Scientist: The target is a helix-turn-helix transcriptional regulator from Paenibacillus, possibly just one domain of it, and the binder is a nanobody.

Target: MTEQEIYTFIGSNIRRWRISKKWTQDELGVKLEMSRPSISNIEAGRHHISLHLLFRLAVILEISPQELISQ

Starting nanobody: QVQLVESGGGSVQAGGSLRLSCAASGSTISTYDFGWYRQAPGKQRELVAAIISNGVAAYADFVKGRFTISRDNAKNTVYLQMNSLKPEDTAVYYCKAERVRGIGSGGGDSYWGQGTQVTVSS

A model of the two together, with the target as the first chain:
């Protein structure tokens, strides 16, 4: 059993919202205290984002967490 | 070390309600985040609702205010109240516990239940 499609979907939402803010991956990384490669892995779904980080990310993007888990 | 057992599933007619429980043992749930996921036959598992350790919750759009996730630390249990059920809600529902480990957490500290079947007939 694999969760991969969940994280690919969430990652694409994170990327879309970051781009809408006109932020680079480096800039998002600074806000999260994470490296740019870590942001890239999350956006691609290679790194399985935890629920804790997902909720924190929603705060940083100034959106509700629902925007990251919904299409 | 955490074991999760889902219960409360069953068959119901459209418009009905069910309350799912996710009872945890082996550790207290106070430092865990939880998600309810579902998987319909032939479909991929999807996140339905999440609740983090401080009680803040989030829901997928298809829930549309019909479901409520909650936690009861005294009973070591997480719930999913499902109202106004539709046939498309038919699926096996799983709870997942994630231990909070700080920034950039990876796999290894998560636990799944065995699932409970929900069937909604029209």

How does it sit?

Colleague: Every structure and binding outcome here is computed rather than measured. Numbering is sequential along each chain, not by an antibody scheme. In CDR2, Ala50, Ile52, Val56 and Ala58 cover target Phe55, the first two also touching target Leu51. In CDR3, Lys96 forms a salt bridge with target Glu3 and a hydrogen bond with target Tyr7, while Glu98 bonds to the backbone of target Leu51. Framework residues meet both ends of the target chain.

Scientist: What does Y59T/G107D do?

Colleague: It is predicted to bind more tightly and becomes the working design. CDR2 position 59 only grazes target Gln66, Ile69 and Ser70 with either side chain. In CDR3, Gly107 had no stable contact, whereas Asp107 rests against target His48 and hydrogen-bonds to it. That may outweigh the like charge of target Glu3 nearby, though neither replacement is tested alone.

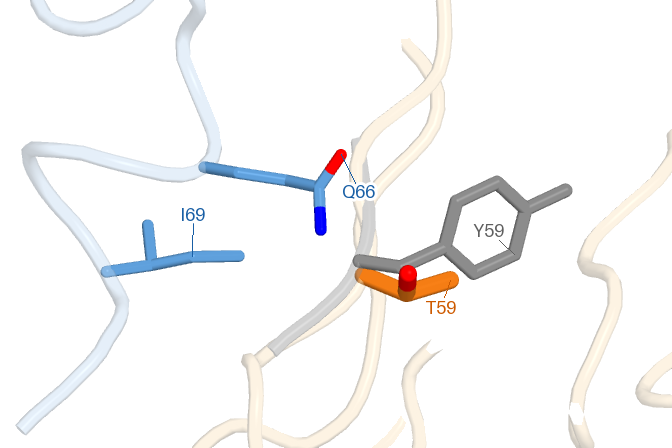
Y59T near target Gln66 and Ile69, with the old side chain gray, the new one orange and target residues blue. Here and below, any dashes link polar atoms that lie close in one sampled model; the discussion ignores those that don't recur across predictions.

Scientist: And T59S/D107L?

Colleague: Computed binding goes down, so Thr59 and Asp107 stay. Ser59 remains peripheral. Leu107 lies against target Ser50 and removes the like-charge pairing, but gives up the hydrogen bond to target His48, which may matter more.

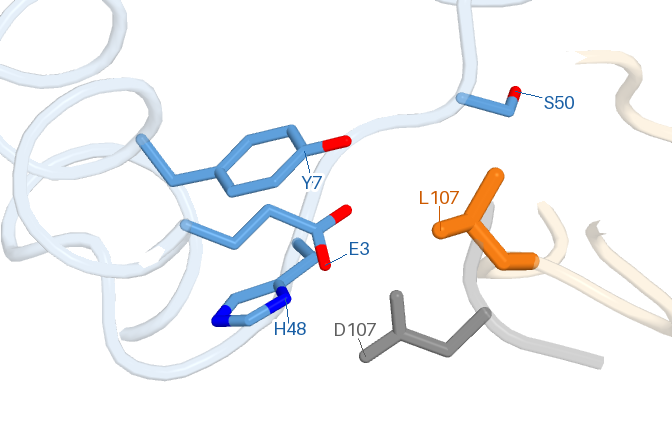
D107L among target Glu3, Tyr7, His48 and Ser50.

Scientist: What about V56R/T59Y, both in CDR2?

Colleague: That candidate is predicted to bind more weakly. The binder's Arg56 still contacts target Phe55, Tyr59 hardly reaches the target, and binder Asp61 loses a hydrogen bond to target Ser70. A charged side chain may suit that aromatic patch less well than valine.

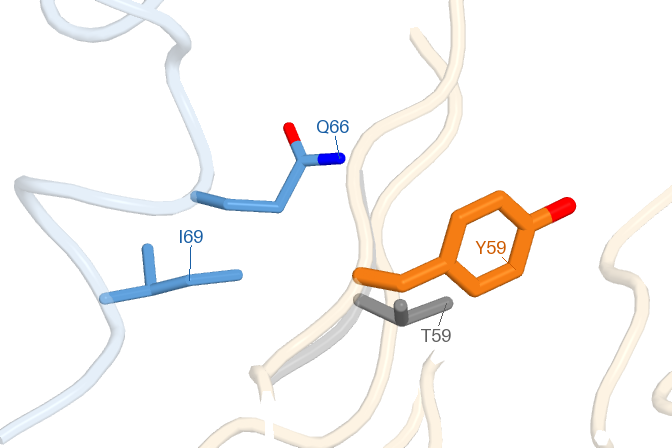
T59Y beside target Gln66 and Ile69.

Scientist: Suppose T59Y comes with S105P instead?

Colleague: It is less likely to bind, by the model. CDR3's Ser105 only skimmed the target, while Pro105 nestles against target Met34, Ile42 and His47. However, binder Ala58 loses touch with target Gln66. Proline may constrain the loop awkwardly, or the cost may lie with Tyr59, shared with the previous candidate.

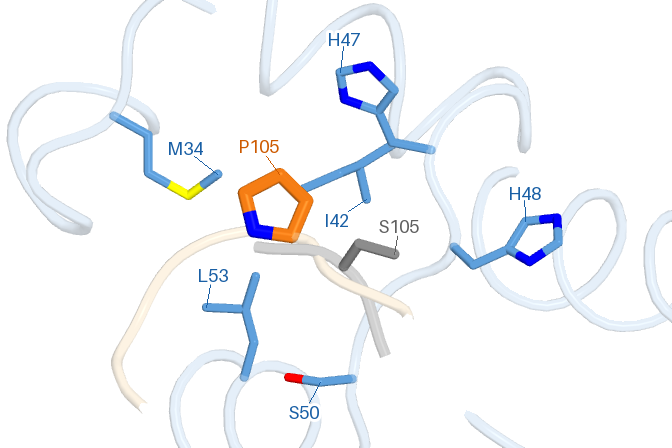
S105P with target Met34, Ile42 and His47.

Scientist: How does V56I/G108Y fare?

Colleague: Computed binding goes up, and both replacements enter the working design. Ile56 keeps valine's contact with target Phe55. Where CDR3's Gly108 made no lasting contact, tyrosine lies along the target loop of His48, Ile49 and Ser50 and hydrogen-bonds to the His48 backbone. That added surface plausibly offsets binder Asp33 losing its bond to target His52, and Ala58 its contact with target Gln66.

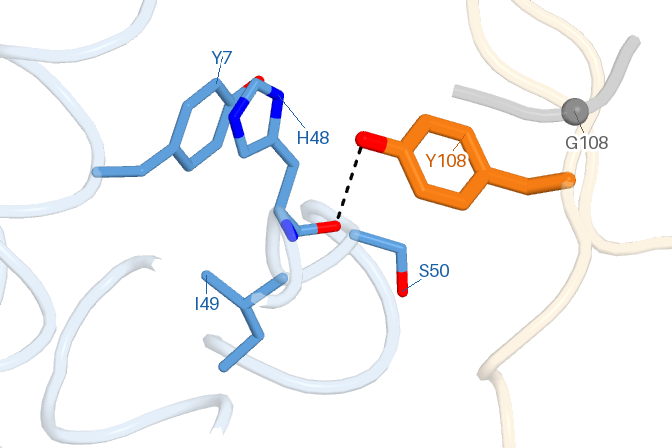
G108Y alongside target Tyr7, His48, Ile49 and Ser50.

Scientist: What happens with G35M/A50H?

Colleague: It is far less likely to bind, by the model, which cannot place it with confidence. CDR1's Gly35 was at the edge of target Leu51, and Ala50 sat against target Leu51 and Phe55. Larger side chains may simply not fit there.

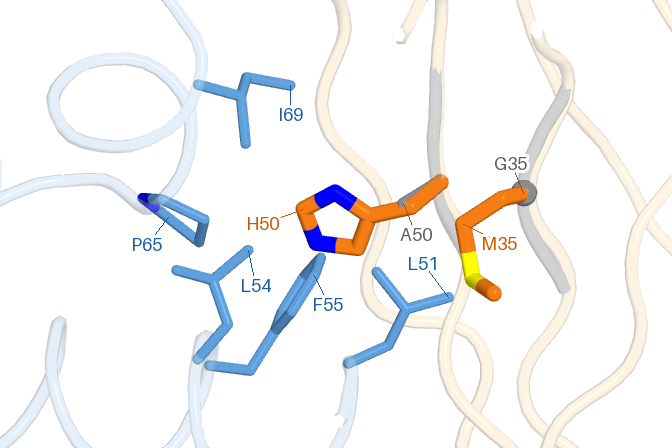
A50H and G35M laid onto the earlier design's pose, near target Leu51 and Phe55.

Scientist: And F34V/I52V, where both side chains shrink?

Colleague: Predicted binding is much weaker. Val34 in CDR1 only brushes target Leu51, as phenylalanine did, and Val52 retains isoleucine's contacts with target Leu51 and Phe55. The contacts don't explain the drop, though Phe34 might support the nanobody's own fold.

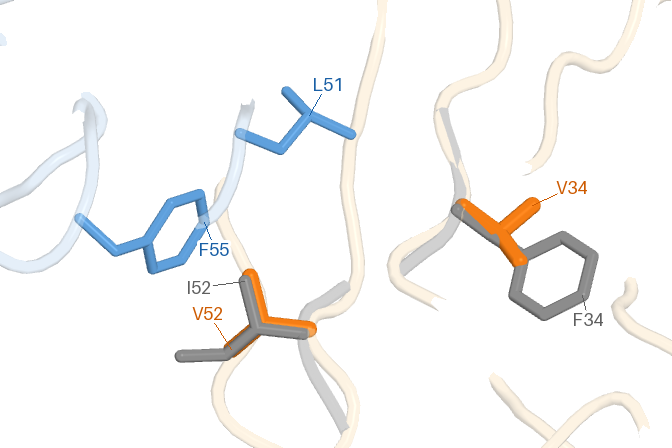
I52V and F34V near target Leu51 and Phe55.

Scientist: What comes of G104N/G106L in CDR3?

Colleague: The model predicts tighter binding, making this the working design. Both glycines had only glancing contacts. Asn104 now hydrogen-bonds to target Arg56, while Leu106 settles against target Met34 and His47 and bonds to that histidine through its backbone. Leucine is a natural partner for a nonpolar methionine, and replacing glycines may also steady the loop.

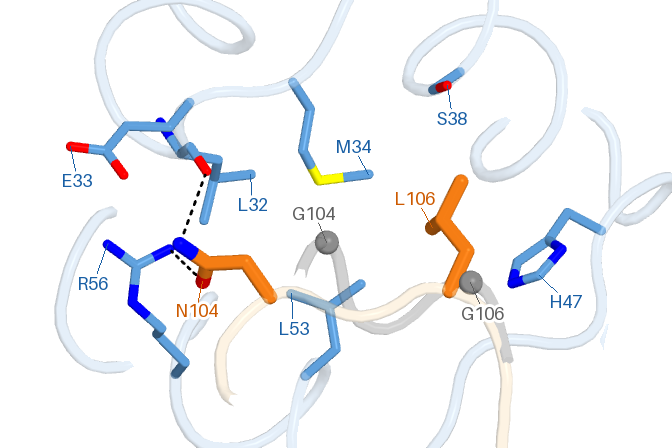
G106L and G104N with target Met34, His47 and Arg56.

Scientist: How about I56V/E98Y?

Colleague: Computed binding falls sharply, and no reliable pose emerges. Valine at 56 was compatible with target Phe55 earlier, so suspicion falls on Tyr98. Glu98 both touched target Leu51 and hydrogen-bonded to its backbone, an arrangement a bulky ring probably cannot reproduce.

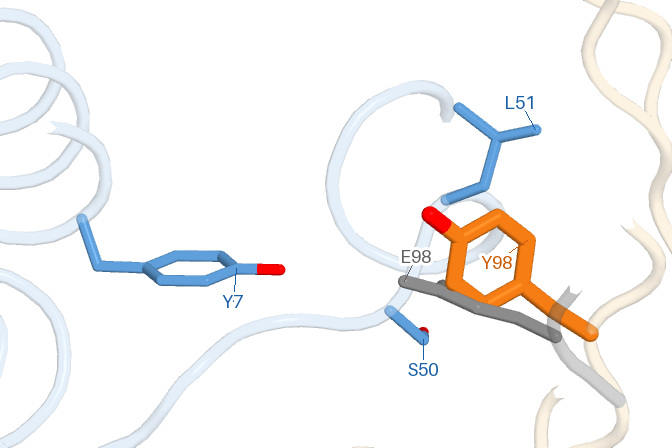
E98Y near target Tyr7, Ser50 and Leu51.

Scientist: What does G35L/Y108R give?

Colleague: A candidate predicted to bind far more weakly. Leu35 presses on target Leu51. Arg108 keeps the bond to the target His48 backbone and adds one to target Tyr7, but leaves target Ile49. Despite some new contacts elsewhere, binder Ala58 loses target Phe55, Lys96 its bond to target Tyr7, and Leu106 its bond to target His47. Bulk at 35 may be shifting the interface.

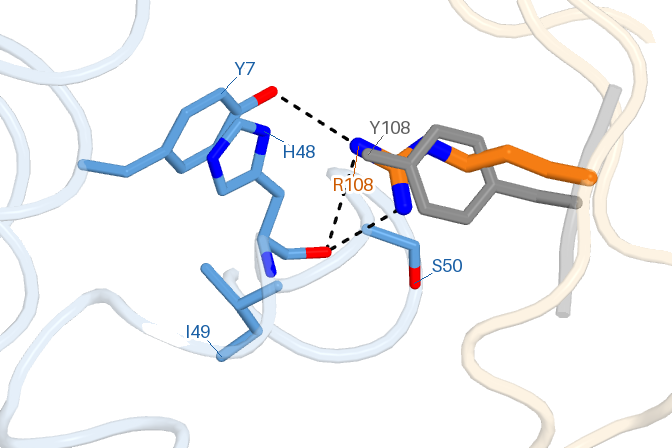
Y108R with target Tyr7, His48, Ile49 and Ser50.

Scientist: And A50S/Y108F?

Colleague: By the model it is much less likely to bind, and its placement is uncertain. Serine brings a hydroxyl to where alanine met the nonpolar target Leu51 and Phe55, while phenylalanine removes one beside the target His48 loop. Either could be costly.

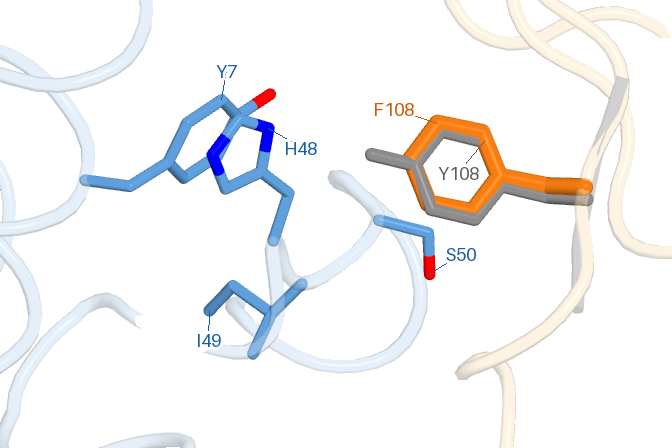
Y108F near target Tyr7, His48, Ile49 and Ser50.

Scientist: What about I52R/L106I?

Colleague: Computed binding drops. Ile106 preserves leucine's contacts with target Met34 and His47. Binder Arg52 still touches target Phe55 and gains a hydrogen bond to target His52, but abandons target Leu51. The polar gain may not repay that hydrophobic loss.

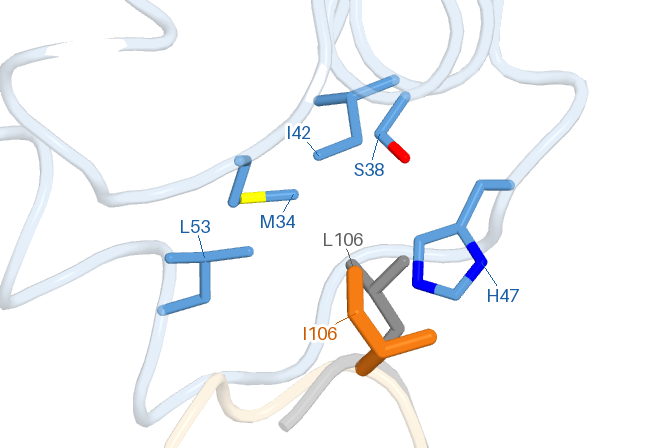
L106I with target Met34, Ile42 and His47.

Scientist: And L106I/Y108I?

Colleague: Binding is predicted to weaken greatly. Ile106 still meets target Met34 and His47, but without the backbone hydrogen bond. Ile108 scarcely reaches target Ser50, losing tyrosine's bond and broad contact. A short, branched side chain seems unable to span that target loop.

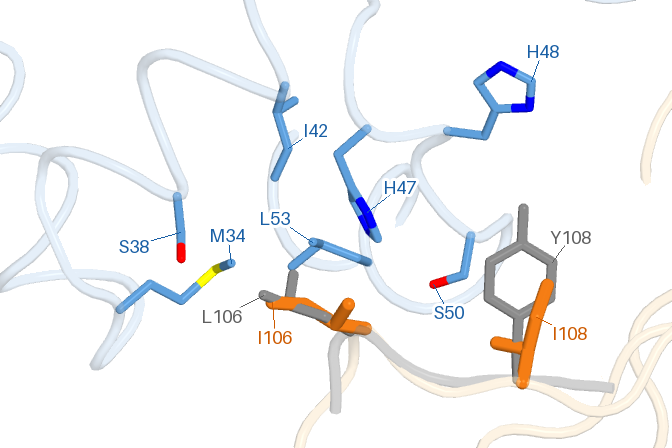
L106I and Y108I among target Met34, His47, His48 and Ser50.

Scientist: How does I56L/N104G compare?

Colleague: Computed binding is essentially unchanged, so the working design stands. Leu56 covers target Phe55 as isoleucine did, and Gly104 gives up the hydrogen bond to target Arg56. Unless the replacements offset each other, that bond contributes little, hinting that Leu106 mattered more in the earlier pair.

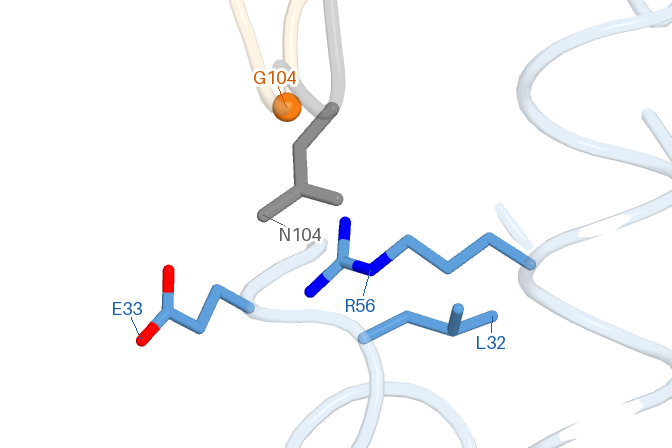
N104G near target Leu32, Glu33 and Arg56.

Scientist: What of I56F/Y108I?

Colleague: It is predicted to bind less tightly. Binder Phe56 maintains contact with target Phe55, but Ile108 again makes only a faint contact with target Ser50. Both Ile108 candidates lose ground, which points toward that replacement.

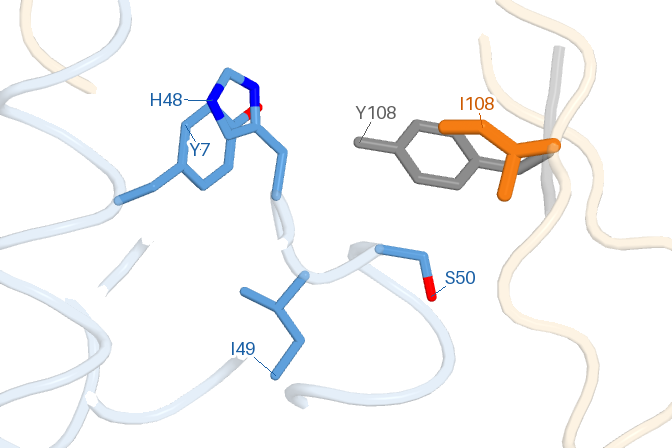
Y108I near target Tyr7, His48, Ile49 and Ser50.

Scientist: And I103D/Y108R?

Colleague: It is about as likely to bind, by the model, and is not carried forward. CDR3 position 103 is marginal before and after, near target His52. Arg108 again bonds to target Tyr7 and the His48 backbone, while Leu106 loses its bond to target His47. Arginine thus looks tolerable, implicating Leu35 in the earlier fall, although Asp103 could be compensating here.

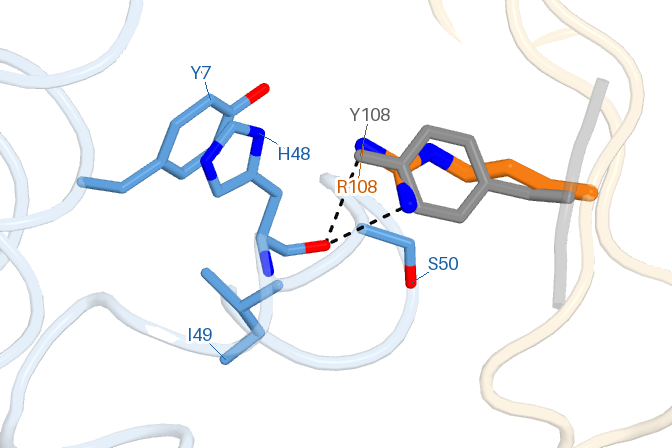
Y108R beside target Tyr7, His48, Ile49 and Ser50.

Scientist: What does G35V/A58L do?

Colleague: Computed binding goes down steeply. Val35 contacts target Leu51, and Leu58 adds target Ile69 to alanine's partners, Phe55 and Pro65. But binder Ala50 loses target Phe55, Leu47 loses target Ile69, and the framework shifts toward target Met1. The extra bulk appears to displace existing contacts.

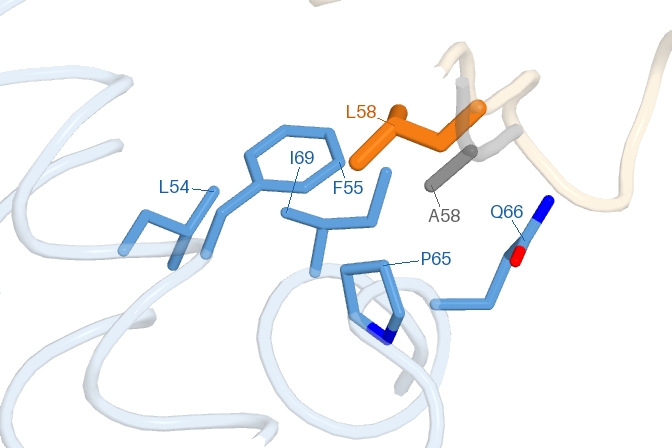
A58L with target Phe55, Pro65 and Ile69.

Scientist: And N104Y/Y108F?

Colleague: The prediction is weaker binding. Tyr104 rests against target Glu33 and Arg56, its hydrogen bond moving to the glutamate. Phe108 keeps the packing along target His48, Ile49 and Ser50 but lacks the backbone bond, suggesting tyrosine's hydroxyl helps. Since phenylalanine can sit there, binder Ser50 probably contributed to the earlier, larger drop.

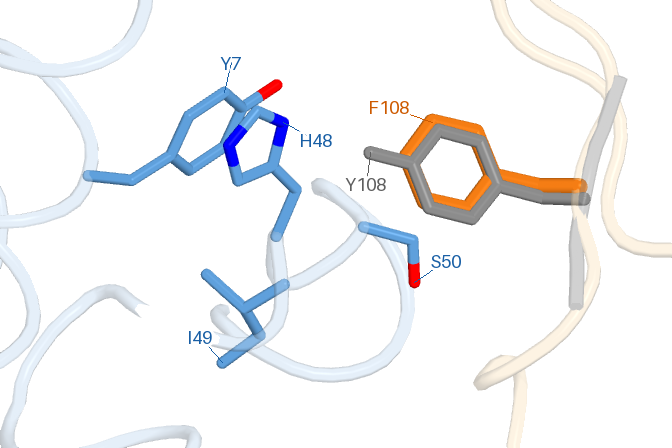
Y108F against target His48, Ile49 and Ser50.

Scientist: Which design comes out best overall?

Colleague: The one carrying V56I/Y59T/G104N/G106L/G107D/G108Y. It has a confidently modelled interface and is predicted to bind far more tightly than the start.

Final nanobody: QVQLVESGGGSVQAGGSLRLSCAASGSTISTYDFGWYRQAPGKQRELVAAIISNGIAATADFVKGRFTISRDNAKNTVYLQMNSLKPEDTAVYYCKAERVRGINSLDYDSYWGQGTQVTVSS

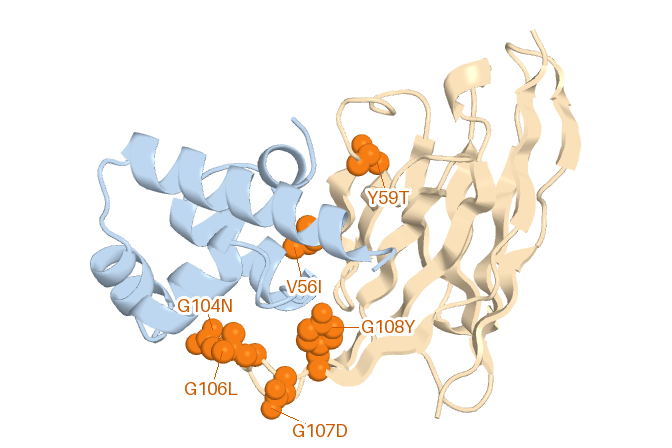
The whole final complex, with the target pale blue, the binder pale orange and side chains that differ from the start as orange spheres.

Scientist: So what does this target want from a binder?

Colleague: The predictions favor a close, nonpolar fit over target Leu51 and Phe55: small residues at binder Gly35, Ala50 and Ala58, with isoleucine at 52 and isoleucine or leucine at 56. They favor keeping Glu98 against the target Leu51 backbone and Lys96 paired with target Glu3 and Tyr7.

In CDR3, they favor leucine at 106 against target Met34 and His47, and a long, hydrogen-bonding side chain at 108 along the target His48 loop, with tyrosine best supported and arginine possibly acceptable. Asp107 accompanies a predicted gain, while 103 and 104 seem less important.

Because replacements came in pairs, individual effects remain inferences. Still, the predictions argue against bulk at 35, 50, 58 or 98, arginine or serine facing the target's hydrophobic patch, and isoleucine at 108. A new contact appears to be worth little if it displaces that central fit.